The target was a MarR family protein from Palleronia.

Target sequence: MTDTAGLAELAELRVALHEMEGSLGLHDMTRNERDVLCAFQYAGAEKGPVSSEAAKSSDLLSSVSHATFHRSLRSLLEKGYVQLAPDHRAKHYVIPSEASPCAR

Starting binder: SRAAREGLHLLLVFERSGGSMKLTPEEAKRIYQAVGYLRASMPNPASARMLEVVRRMFIRKGLITAEDAARLRREGEEEYRRDQQ

All structures and binding effects described here were inferred by computation, not measured.

The first trial changed binder Leu12 to Ile and Arg49 to Gln, and computed binding went down. Leu12 had rested against target Leu17 and Cys38, while Arg49 had formed a salt bridge with target Glu12. The variant could not be placed reliably, so altered packing and the lost charge both remained possible causes.

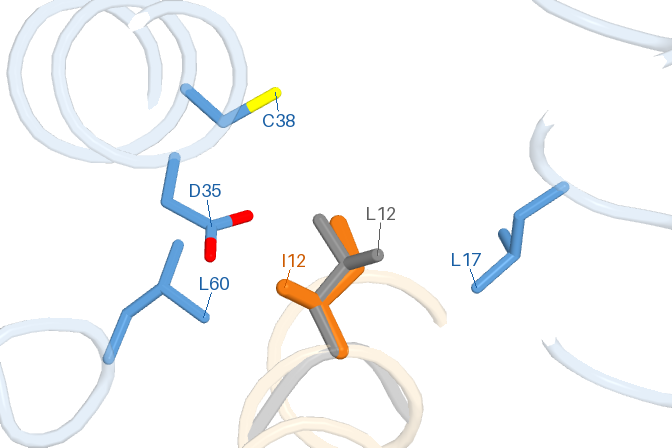
Leu12 to Ile, overlaid on the earlier pose near target Leu17 and Cys38, with the old side chain gray, the new one orange and target residues blue. Dashes in these pictures mark polar contacts in a single prediction; some don't hold up in repeat predictions, and the text doesn't count them.

Glu15 to Asp with Leu38 to Gln left predicted affinity about the same. The shorter acid kept salt bridges to target Arg14 and Arg31 but lost the one to Arg34, and Gln38 still touched target Met20. The starting design remained the current lead.

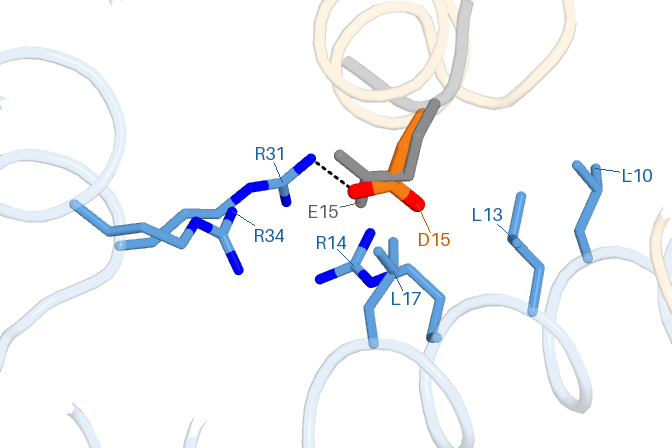
Glu15 to Asp beside target Arg14, Arg31 and Arg34.

When Glu15 to Asp was paired with Val53 to Asp, the modelled interaction got much weaker. Val53 had contacted target Glu12 and Leu13. No dependable structure emerged, but since Asp15 had been tolerated before, the likelier problem was Asp53, an acid placed beside another acid and a hydrophobic side chain.

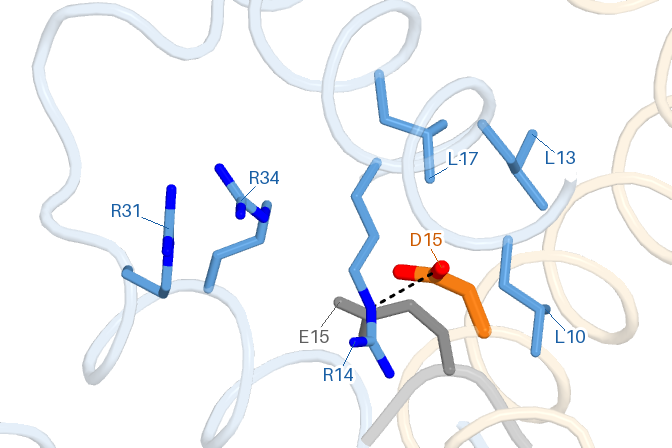
Glu15 to Asp with target Leu13, Arg14, Leu17 and Arg31.

His9 to Phe and Val54 to Asn increased predicted affinity, and both entered the current lead. His9 had touched only target Tyr42, whereas Phe9 also reached Cys38 and Leu60. Binder position 54 only grazed target Leu13 in either form, which suggested, without proving, that the more hydrophobic ring supplied the gain. Binder Phe14 also picked up target Leu13, and Arg60 gained a salt bridge to target Asp3.

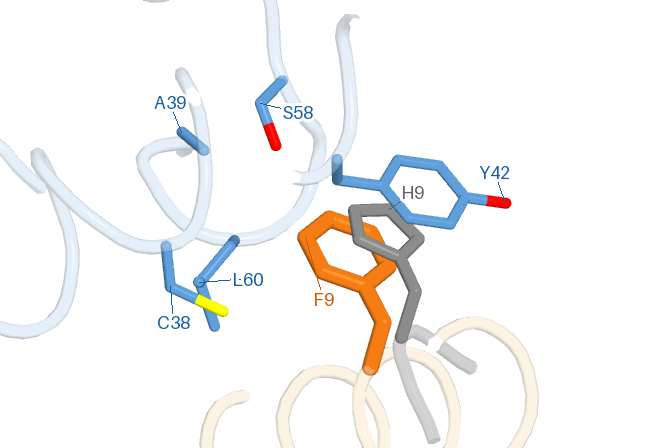
His9 to Phe among target Cys38, Tyr42 and Leu60.

Computed binding went down sharply with Phe9 to Ser and Met50 to Leu. The pose was uncertain, but serine was probably too small to replace the ring, and branched leucine may have fitted poorly where flexible Met50 had lain against target Ala16 and Leu17.

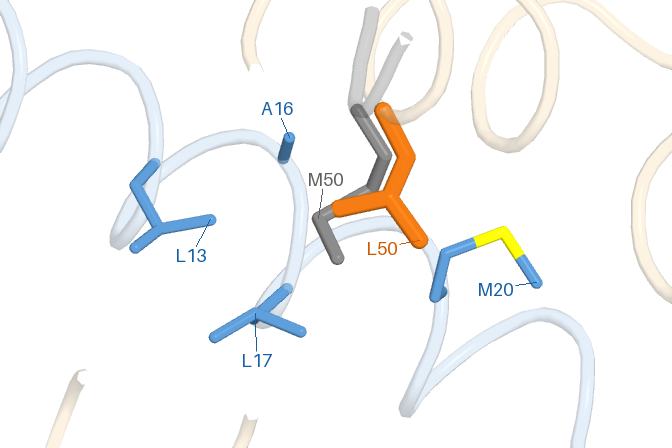
Met50 to Leu near target Ala16, Leu17 and Met20.

Changing Arg5 to His and Glu6 to Leu greatly decreased predicted affinity and gave no trustworthy pose. Arg5 had formed a salt bridge with target Glu46, which a shorter, mostly neutral histidine would be unlikely to keep. Glu6 had touched target Tyr42, and its replacement may also have mattered.

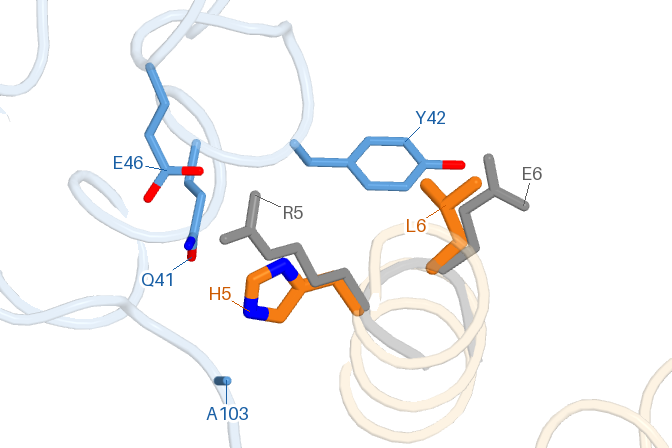
Arg5 to His and Glu6 to Leu, overlaid on the earlier pose by target Tyr42 and Glu46.

With Leu12 to Ile and Val13 to Lys, the modelled interaction got far weaker. Leu12 had contacted target Leu17 and Arg104, and Val13 target Asp59 and Leu60. The new contacts were unresolved, although isoleucine's branching near the backbone or lysine's charge beside Leu60 could have disturbed the fit.

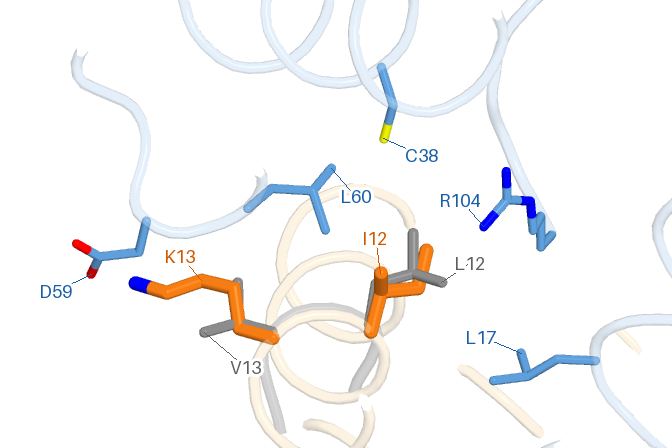
Leu12 to Ile and Val13 to Lys, overlaid on the earlier pose near target Leu17, Asp59 and Leu60.

Val53 to Lys with Arg60 to Thr sent computed binding far down, leaving the binder's placement unclear. Arg60 had paired with target Asp3 and Glu9, salt bridges that threonine cannot make. Lys53 might have suited target Glu12, but would also have brought a charge toward Leu13.

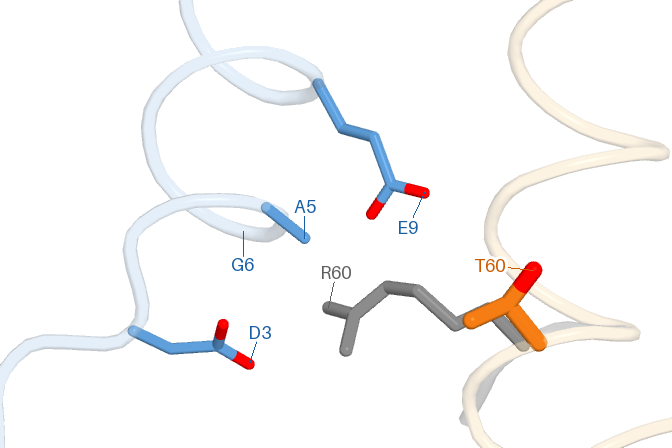
Arg60 to Thr, overlaid on the earlier pose beside target Asp3 and Glu9.

Leu8 to Val and Arg16 to Leu made the modelled interaction stronger and were carried forward. Arg16 had formed a salt bridge with target Asp35 but sat near the like charges of Arg31 and Arg104. Leu16 lay against target Asp35 and Leu60, plausibly relieving that repulsion. The pose shifted: position 8 traded target Arg104 for Leu24, Pro101 and Cys102, and binder Arg5 gained hydrogen bonds to the target backbone at Pro96 and Ser97. Binder Phe9 left its earlier partners. Amid this rearrangement, neither edit could be credited alone.

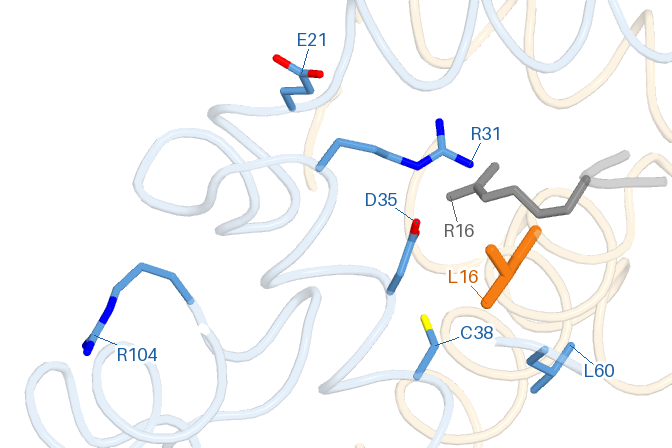
Arg16 to Leu among target Arg31, Asp35, Leu60 and Arg104.

Predicted affinity decreased steeply after Leu12 to Arg and Met57 to Tyr. Leu12 had occupied a hydrophobic patch of target Leu17, Leu26, Cys38 and Pro101, probably a poor place for a charge. Met57 had touched target Glu9, and without a reliable model the bulkier tyrosine could not be ruled out.

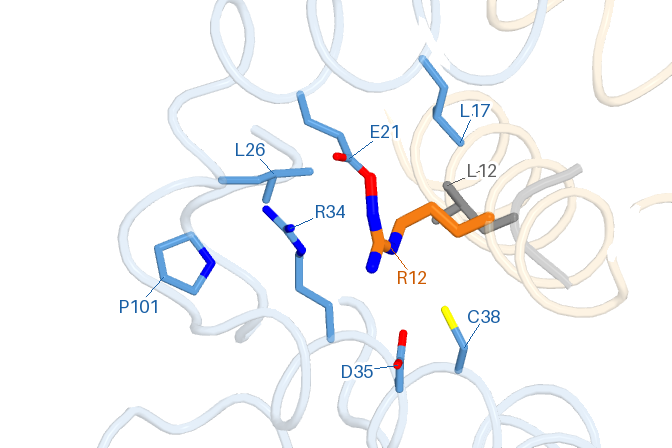
Leu12 to Arg among target Leu17, Leu26, Cys38 and Pro101.

The next trial combined Val13 to Leu with Ser47 to Ile, and computed binding went down greatly. Val13 had nestled against target Cys38, Tyr42 and Leu60, and Ser47 against target Met20. Both replacements were larger, so crowding was plausible, though the pose was too uncertain to show it.

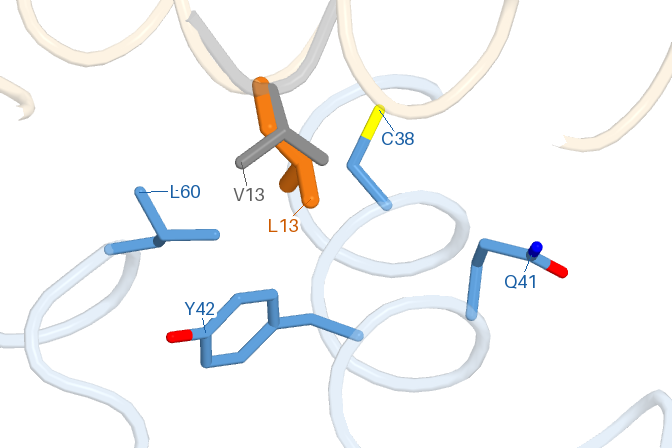
Val13 to Leu beside target Cys38, Tyr42 and Leu60.

Phe9 to Ser together with Arg60 to Leu made the modelled interaction much weaker, with no settled arrangement. In the current lead, Phe9 contacted target Leu37, Gln41, Glu46, Ser100 and Pro101. The edits removed both this ring and the charge facing target Asp3 and Glu9, and either loss could have been responsible.

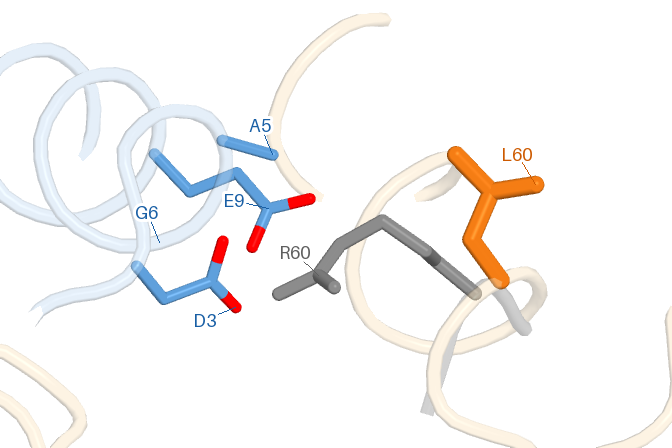
Arg60 to Leu, overlaid on the earlier pose near target Asp3, Ala5 and Glu9.

For Glu6 to His and Ala46 to Tyr, predicted affinity decreased by a wide margin. Glu6 had only brushed target Glu46, while Ala46 had sat directly against target Glu19 and Met20. A rigid ring may have been hard to accommodate there, but the variant's contacts could not be established.

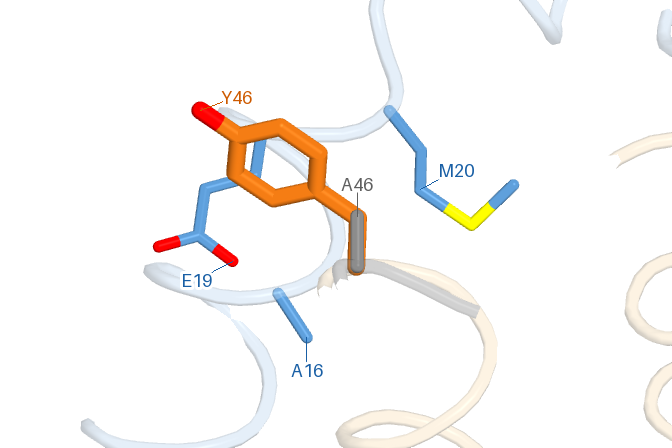
Ala46 to Tyr, overlaid on the earlier pose by target Glu19 and Met20.

Computed binding went down with Phe9 to Tyr and Met21 to Phe. Tyr9 kept target Gln41, Glu46 and Pro101 but lost Leu37 and Ser100, perhaps because its hydroxyl fitted poorly. Position 21 still touched target Tyr42, while binder Arg5 lost its hydrogen bonds to the target backbone at Pro96 and Ser97.

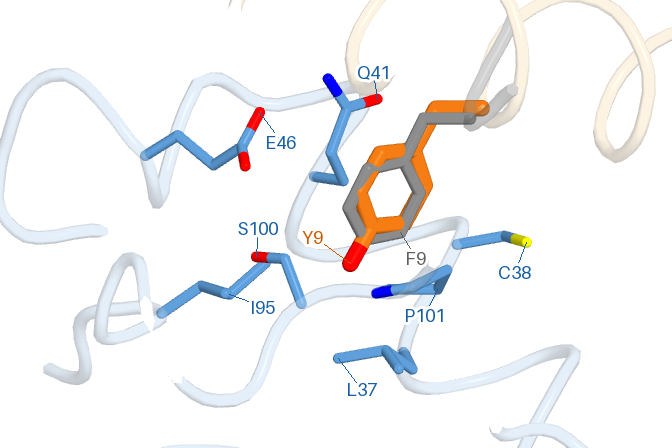
Phe9 to Tyr among target Leu37, Gln41, Glu46 and Pro101.

After Leu11 to Phe and Phe14 to Leu, the modelled interaction got far weaker and its geometry became unreliable. Both original residues had leaned on target Leu13. The exchange preserved hydrophobicity, suggesting that shape mattered at one or both positions.

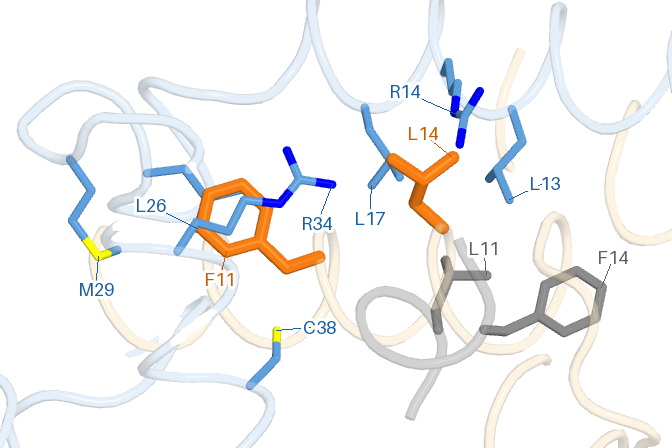
Leu11 to Phe and Phe14 to Leu, overlaid on the earlier pose near target Leu13 and Leu17.

Predicted affinity increased with Met42 to Phe and Ala46 to Lys, and this variant became the current lead. Met42 had touched target Met20 and Ser23, whereas Phe42 kept only Ser23. Lys46 retained alanine's contacts with target Glu19 and Met20. A flexible, positive side chain may have suited Glu19, but Lys46 formed no salt bridge, and the contacts did not clearly explain the gain.

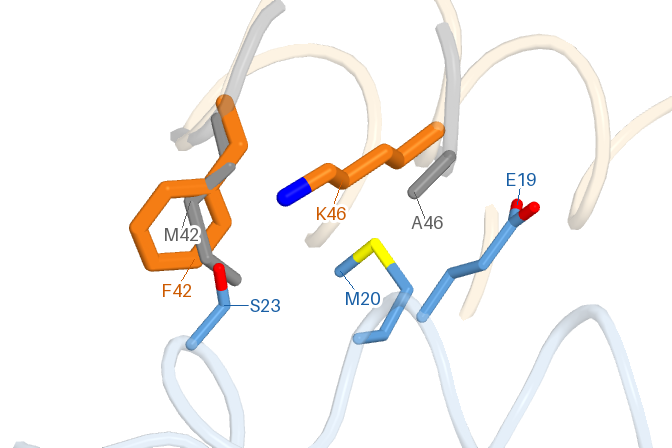
Met42 to Phe and Ala46 to Lys beside target Glu19, Met20 and Ser23.

Leu11 to Tyr and Glu15 to Val brought computed binding down sharply. Glu15 had formed salt bridges with target Arg14, Arg31 and Arg34, none of which valine could maintain. Tyr11 also added bulk and polarity where leucine had met target Leu13. No credible pose was available, and the two effects were not separated.

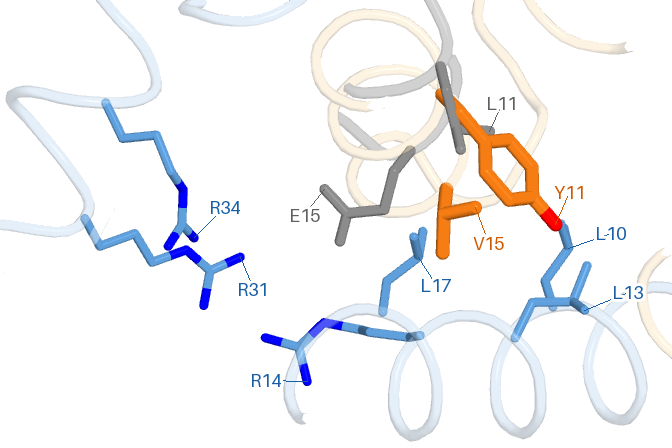
Glu15 to Val and Leu11 to Tyr near target Leu13, Arg14, Arg31 and Arg34.

With Phe9 to Tyr and Phe42 to Leu, the modelled interaction got much weaker. Tyr9 again lost target Leu37, and Leu42 scarcely reached target Met20 and Ser23. Binder Arg5 and Glu15 lost backbone hydrogen bonds with target Ser97 and Arg14, respectively, suggesting a loosening beyond the edited sites.

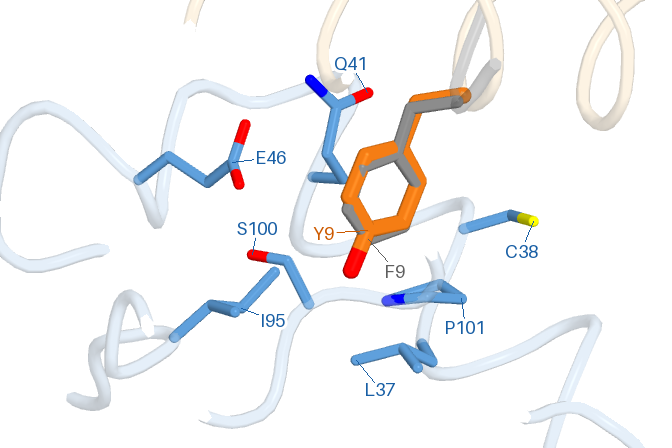
Phe9 to Tyr with target Leu37, Gln41, Ser100 and Pro101.

The best design carried His9 to Phe, Val54 to Asn, Leu8 to Val, Arg16 to Leu, Met42 to Phe and Ala46 to Lys. Its predicted affinity was far above that of the start, and its interface was modelled with confidence.

Final binder: SRAAREGVFLLLVFELSGGSMKLTPEEAKRIYQAVGYLRASFPNPKSARMLEVNRRMFIRKGLITAEDAARLRREGEEEYRRDQQ

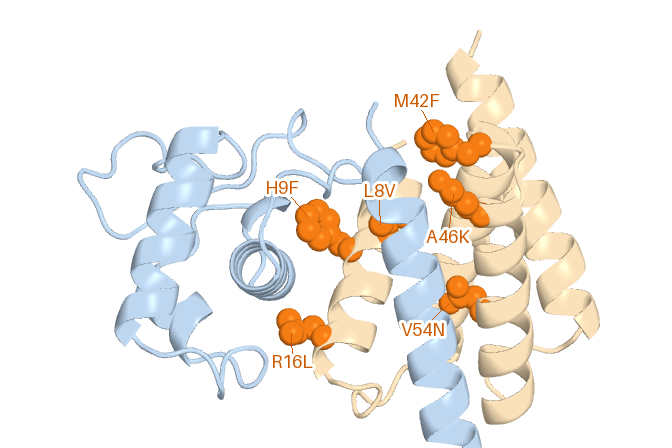
The final complex, with the target pale blue, the binder pale orange and side chains that differ from the start as orange spheres.

Overall, the predictions favored a closely fitted hydrophobic face on the binder's first helix: Val8 against target Leu24 and Pro101, Phe9 against target Leu37, Leu11 and Phe14 against target Leu13, Leu12 against target Leu17 and Cys38, and Val13 and Leu16 against target Leu60. On the third helix, Met50 and Val53 extended the packing over target Leu13, Ala16 and Leu17. Binder Phe42 and Lys46 were favored as a pair near target Ser23 and Glu19.

Complementary charges framed this surface, with an acid at binder position 15 facing the target's arginine cluster, and binder Arg5, Arg49, Arg56 and Arg60 meeting target Glu46, Glu19, Glu12 and Glu9, respectively. Although the paired edits left individual effects uncertain, the predictions argued against neutralizing positions 5, 15, 49 or 60, introducing charge at 12, 13 or 53, replacing Phe9 with serine or tyrosine, and reshaping the side chains at 11 to 14.